Redesigning an antibody Fv against a Neisseria glycosyltransferase

The target is a glycosyltransferase family 2 protein from Neisseria, possibly one domain of it: MQPLVSVLICAYNVEKYFAQSLAAVVNQTWRNLDILIVDDGSTDGTLAIARRFQEQDSRIRILAQPRNSGLIPSLNIGLDALAKSGGGEYIARTDADDIAAPD

The starting Fv, with its heavy and light chains each numbered sequentially: VH: EVQLVESGGGVVQPGGSLRLSCVASGFTFSKNDMNWVRQAPGKGLEWVAFVRYRLNIKYYAESVRGRFTISRDDSKNTVFLQMDSLRPEDTAIYYCAKYQRQRHGGRVTVILAHWGQGTLVTVSS VL: QSALTQPASVSGSPGQSITISCTGTTSDVGGEVGFSWYQQHPGKAPKAIIFDASQRPSGISNRFSGSKFGNTASLTISGLQAEDEADYYCAAKSLTVVELFGGGTKVTVL

All structures and outcomes here are computed predictions, and real binding may differ.

What happens with heavy F50→P, R54→S and G106→S?

Prediction: A large loss. Heavy R54 hydrogen-bonds to the backbone of target E89, the heavy G106 backbone bonds to target S58, and heavy F50 grazes target A83. The candidate cannot be placed reliably. Proline may distort the base of CDR-H2, but no change is tested alone.

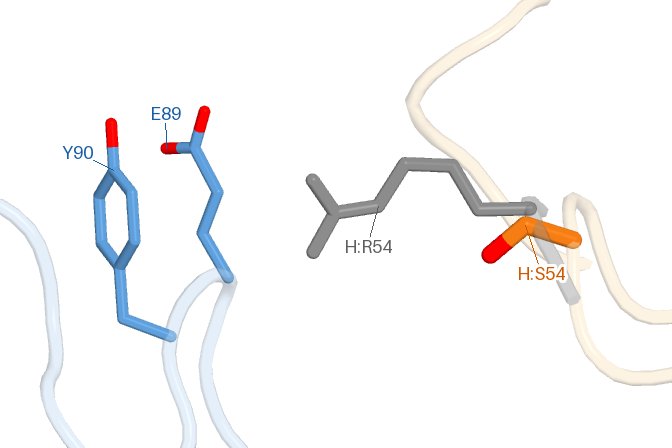
Heavy R54→S overlaid on the starting pose, with the old side chain gray, the new one orange, and target E89 and Y90 blue. In every panel, a dashed line is a polar contact in that particular model; the description keeps to bonds found in a majority of the models.

How do heavy R52→H and R103→K fare with light L95→I?

Prediction: The calculation strongly disfavors them. Heavy R52 contacts target A83 and G87, heavy R103 bonds to target N32 and L33, and light L95 nestles among target L36, R61, L63 and A81. The new contacts are uncertain. Isoleucine branches closer to the backbone than leucine and may fit this largely nonpolar patch poorly.

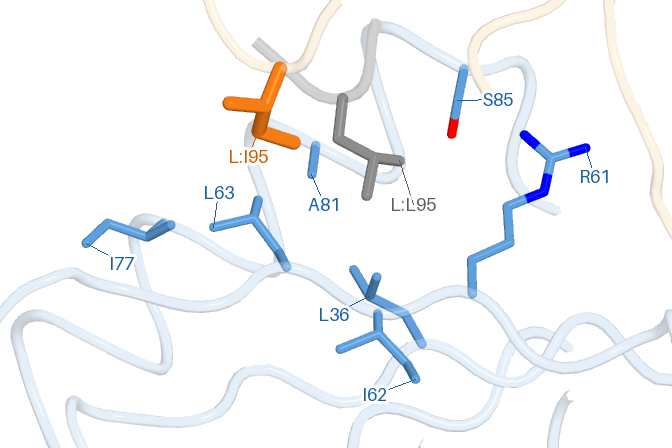
Light L95→I overlaid near target L36, R61, L63 and A81.

What about heavy R103→T and R107→S with light E32→N?

Prediction: The effect is strongly negative. Light E32 bonds to target Q54 and lies against target R61 and I62, while heavy R107 skims target S58. No dependable complex emerges. Threonine may be too short to replace the bonds of heavy R103.

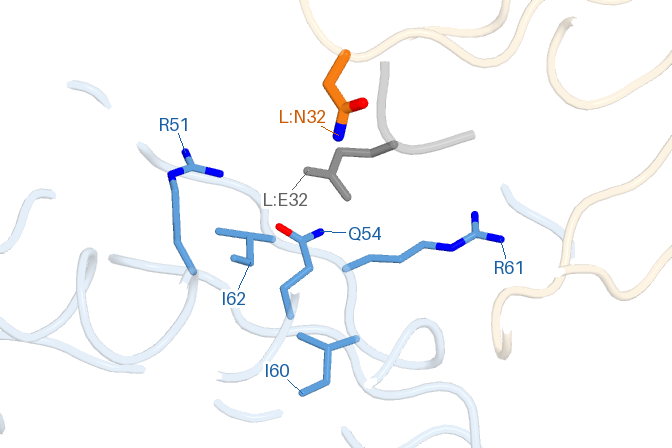
Light E32→N overlaid near target Q54, R61 and I62.

What follows from heavy G106→R and T109→V with light E32→R?

Prediction: This candidate is much less likely to bind, by the model. Heavy T109 has only a marginal contact with target S85 to lose. Although the new arrangement is unresolved, arginine could crowd the approach of heavy 106 to target S58, or repel target R61 from light 32.

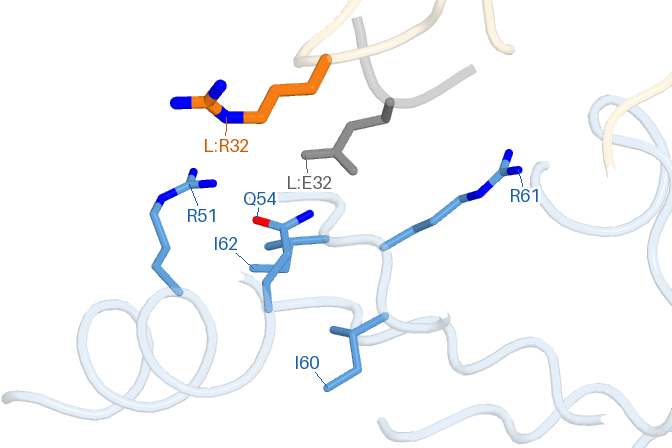
Light E32→R overlaid near target R51, Q54 and R61.

How does the model treat heavy R54→E and V108→T with light V33→I?

Prediction: As a large loss. Heavy V108 rests on target L4, and light V33 brushes target R61 and S85. The candidate has no clear placement, but threonine puts a polar group at a hydrophobic contact, and glutamate at heavy 54 could repel target E89.

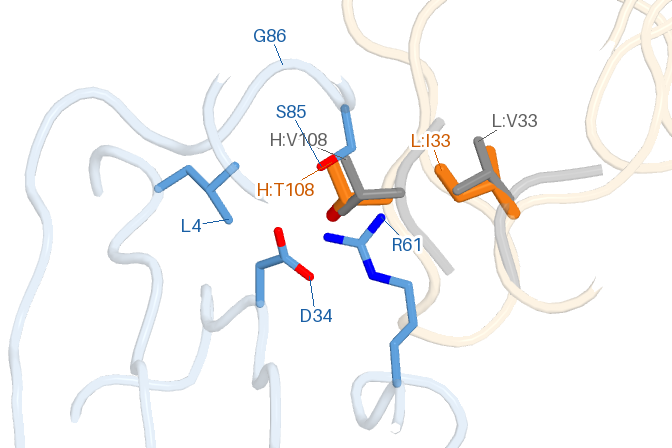
Heavy V108→T and light V33→I with target L4, R61 and S85.

What do heavy R52→H and L55→R do alongside light G34→R?

Prediction: They bring a gain, and this candidate becomes the working design. Heavy H52 stays against target A83 but gives up the bond to target G87. Heavy R55 just reaches target I91, where leucine had no steady partner. Light R34 adds packing against target R61 despite their like charges, and light E32 gains a salt bridge to that same arginine.

This closer engagement may outweigh both the repulsion and the loss of the bonds from heavy R54 and R103 to the target backbone, though no single change can take the credit.

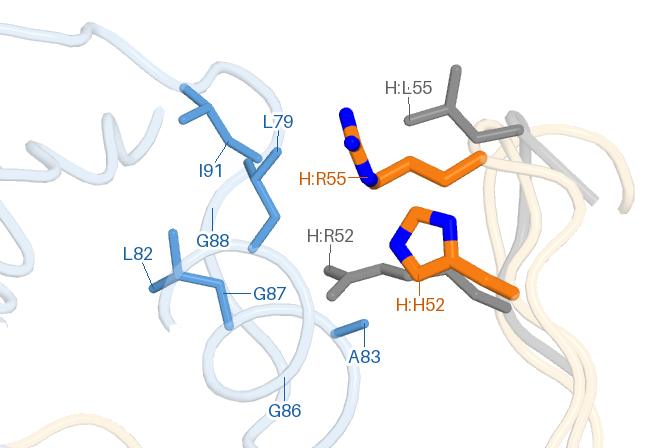
Heavy R52→H and L55→R with target A83, G87 and I91.

Where do heavy D33→S, Y53→R and Y99→Q lead?

Prediction: To a large loss against the new working design. Heavy Y53 bonds to the backbone of target E89, heavy D33 grazes target A83, and heavy Y99 has no stable target contact. With no trustworthy structure for the candidate, the contacts do not reveal the cause.

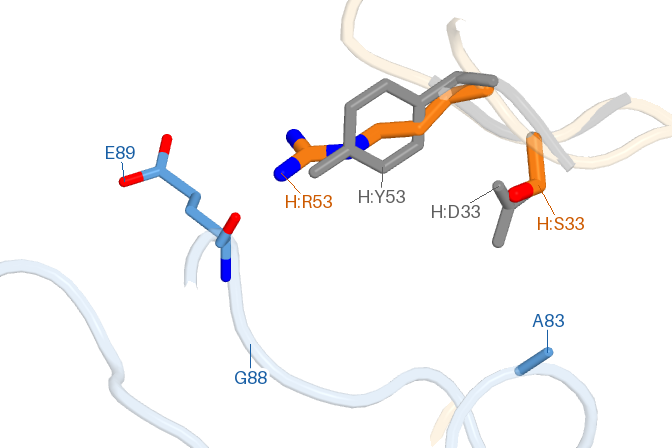
Heavy Y53→R and D33→S overlaid near target A83, G88 and E89.

What is the effect of heavy R54→V, Y59→R and G106→I?

Prediction: It is strongly negative. Heavy R54 now only skims target E89, but heavy Y59 bonds to target D80 and lies across target D80, A83 and K84. The model settles on no arrangement, perhaps because it lacks that aromatic ring against the helix or the flexible glycine near target S58.

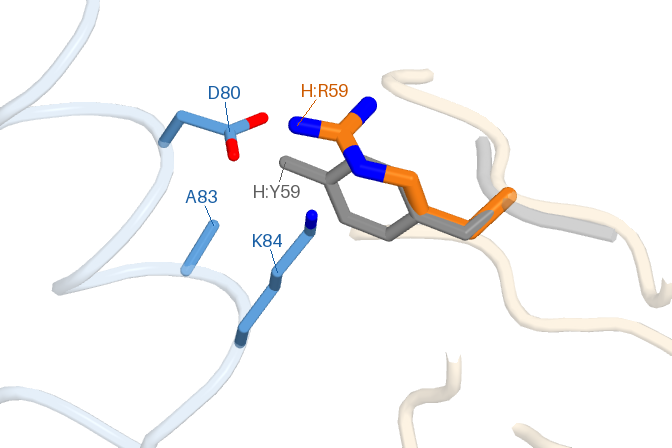
Heavy Y59→R overlaid near target D80, A83 and K84.

How do light E32→Q, L95→I and T96→W compare?

Prediction: They are heavily disfavored by the calculation. The candidate's contacts cannot be read, but neutral glutamine cannot keep the salt bridge to target R61. The other changes reshape CDR-L3, where light L95 packs and the light T96 backbone bonds to target K84.

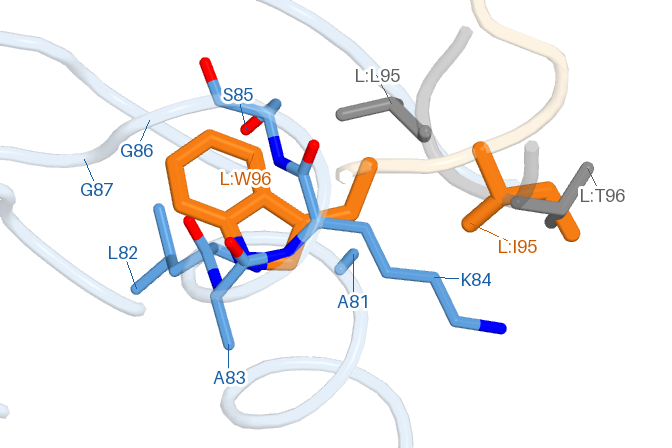
Light L95→I and T96→W overlaid near target A81, K84 and S85.

What comes of heavy Y53→R and A113→E with light E32→Y?

Prediction: A large loss results. Heavy A113 has no regular target partner, whereas heavy Y53 bonds to target E89 and light E32 pairs with target R61. The new pose is unreliable; removing the negative charge at light 32 is one plausible cause.

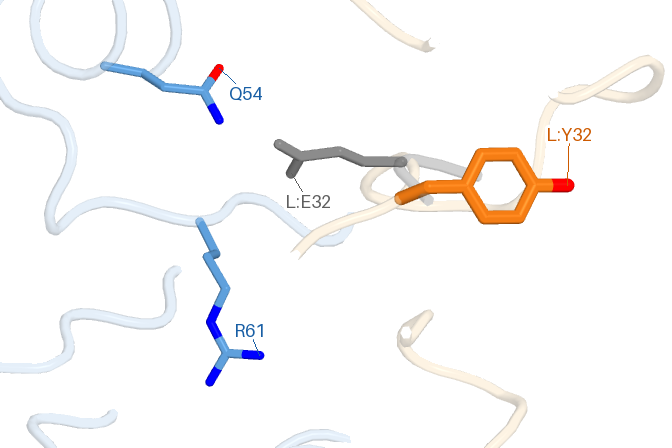
Light E32→Y with target Q54 and R61.

And heavy R55→K with light S94→D and T96→Y?

Prediction: Binding is far less likely, by the model. Heavy R55 and light S94 touch the target only lightly, and light T96 bonds through its backbone. No firm placement is found. A bulky ring or an added charge may disturb CDR-L3 beside target K84.

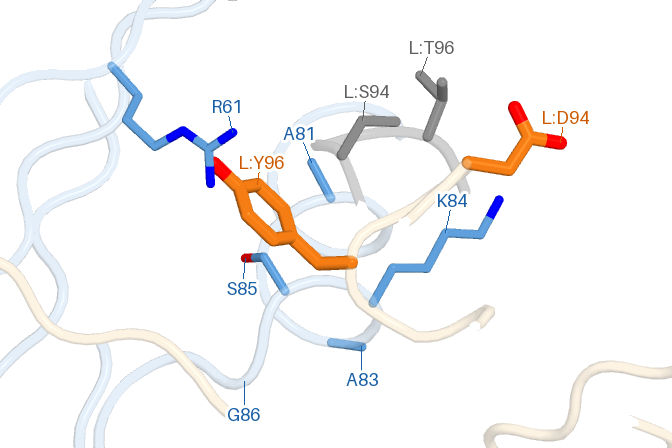
Light T96→Y and S94→D overlaid near target R61, K84 and S85.

What if heavy K31→D joins light E32→D and R34→T?

Prediction: The effect is large and negative. Heavy 31 has no steady contact either way. Light T34 loses the packing on target R61, and light D32 only grazes that residue, without the earlier salt bridge or backbone bond. This loosened hold probably contributes to the loss.

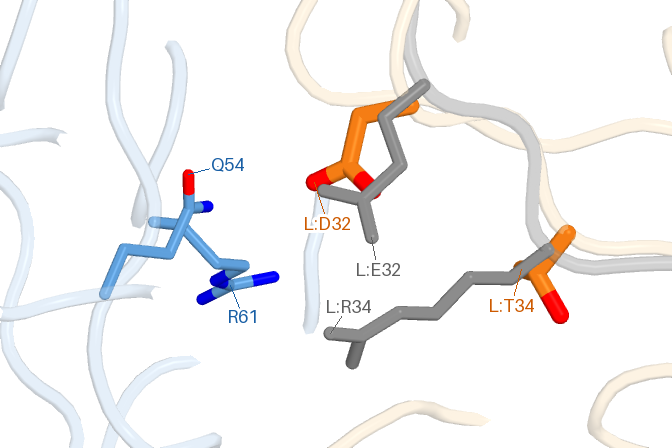
Light E32→D and R34→T with target Q54 and R61.

How does heavy R55→L fare with light E32→D and R34→H?

Prediction: The calculation strongly disfavors this set. Light H34 has no lasting contact, light D32 scarcely reaches target R61, and light L95 leaves target L63. Heavy L55 brushes target L79 and I91. New contacts elsewhere, including a salt bridge from heavy K31 to target E89, apparently cannot compensate.

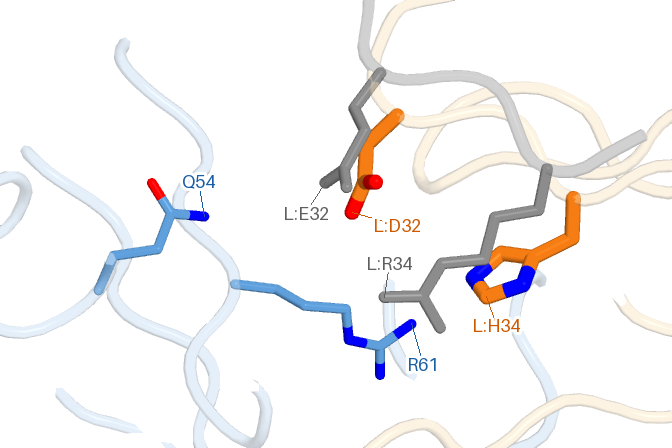
Light E32→D and R34→H with target Q54 and R61.

What results from heavy Y53→N and R107→Y with light R34→S?

Prediction: A large loss. The replaced residues bond to target E89, skim target S58 and lean on target R61, respectively. The new interface is uncertain, but serine is probably too small to supply the packing of light R34.

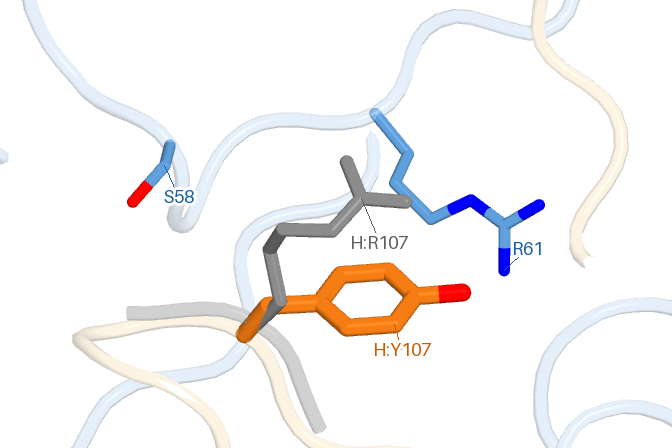
Heavy R107→Y overlaid near target S58 and R61.

What happens when CDR-H3 takes heavy R101→M, R103→S and V108→I?

Prediction: The model finds binding much less likely. Heavy R101 and V108 both press against target L4, heavy R101 also bonds to the backbone of target G87, and heavy R103 makes only glancing contacts. No convincing complex forms. Methionine cannot donate arginine's side-chain hydrogen bond, and isoleucine may crowd target L4.

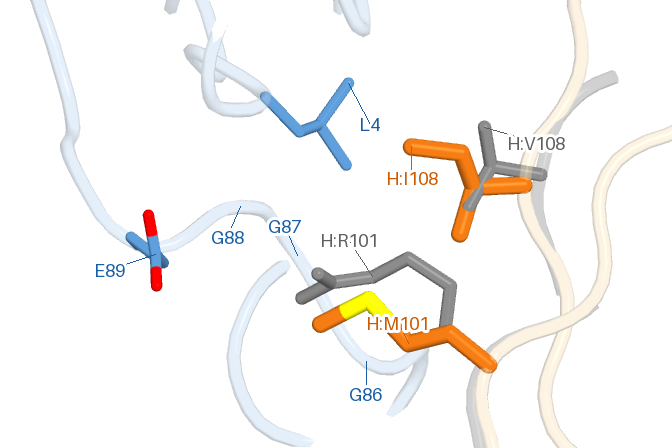
Heavy R101→M and V108→I overlaid near target L4 and G87.

What does heavy Y53→R do with light G31→N and E32→D?

Prediction: The effect is positive, and all three changes enter the working design. Heavy R53 trades tyrosine's bond to target E89 for bonds to the backbone of target G87 and G88. Light D32 keeps both the salt bridge and the backbone bond to target R61. Light 31 still has no steady contact, while light K93 gains packing on target S85.

Heavy Y53→R and light E32→D both appear in earlier disfavored candidates, so a combined loss need not condemn each change. Aspartate holds target R61 here with light R34 present, which suggests that the two light-chain positions cooperate.

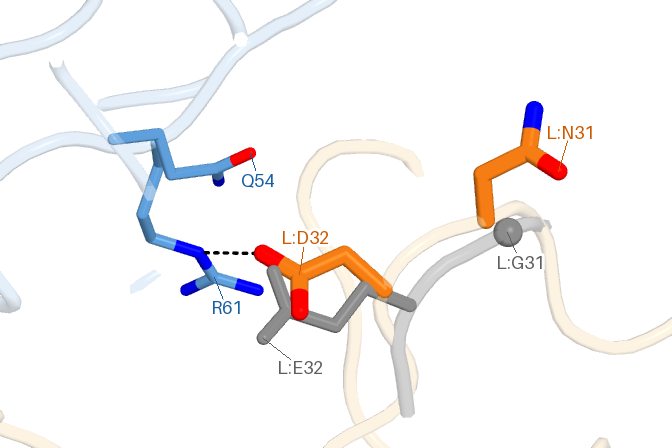
Light E32→D and G31→N with target Q54 and R61.

This candidate is the best overall, a large predicted gain over the start. It carries heavy R52→H, Y53→R and L55→R with light G31→N, E32→D and G34→R: VH: EVQLVESGGGVVQPGGSLRLSCVASGFTFSKNDMNWVRQAPGKGLEWVAFVHRRRNIKYYAESVRGRFTISRDDSKNTVFLQMDSLRPEDTAIYYCAKYQRQRHGGRVTVILAHWGQGTLVTVSS VL: QSALTQPASVSGSPGQSITISCTGTTSDVGNDVRFSWYQQHPGKAPKAIIFDASQRPSGISNRFSGSKFGNTASLTISGLQAEDEADYYCAAKSLTVVELFGGGTKVTVL

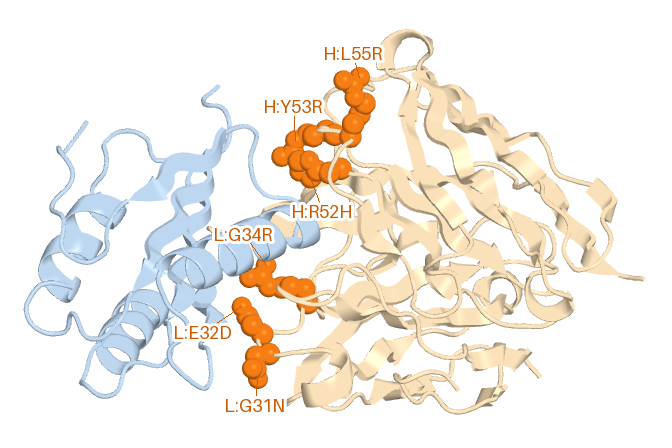
The whole final complex, with the target pale blue, the binder pale orange and the side chains that differ from the start as orange spheres.

The predictions favor a binder that holds target R61 with an acidic side chain at light 32 and arginine packing at light 34. They favor leucine at light 95 against target L36, R61 and A81, and valine at heavy 108 against target L4. Along the helix bearing target D80, A83 and K84, the preferred design uses tyrosine at heavy 59 and histidine at heavy 52, supported by light K93, T96 and V98. Arginines at heavy 53 and 101 donate hydrogen bonds to the backbone of the target's glycine-rich loop, while heavy R103 reaches target N32 and heavy G106 meets target S58.

The calculation disfavors candidates that remove the acid at light 32, shorten light R34, put isoleucine at light 95 or an aromatic ring at light 96, or give heavy 106 a side chain. Each of these is tested only alongside other changes, so its individual cost remains an inference.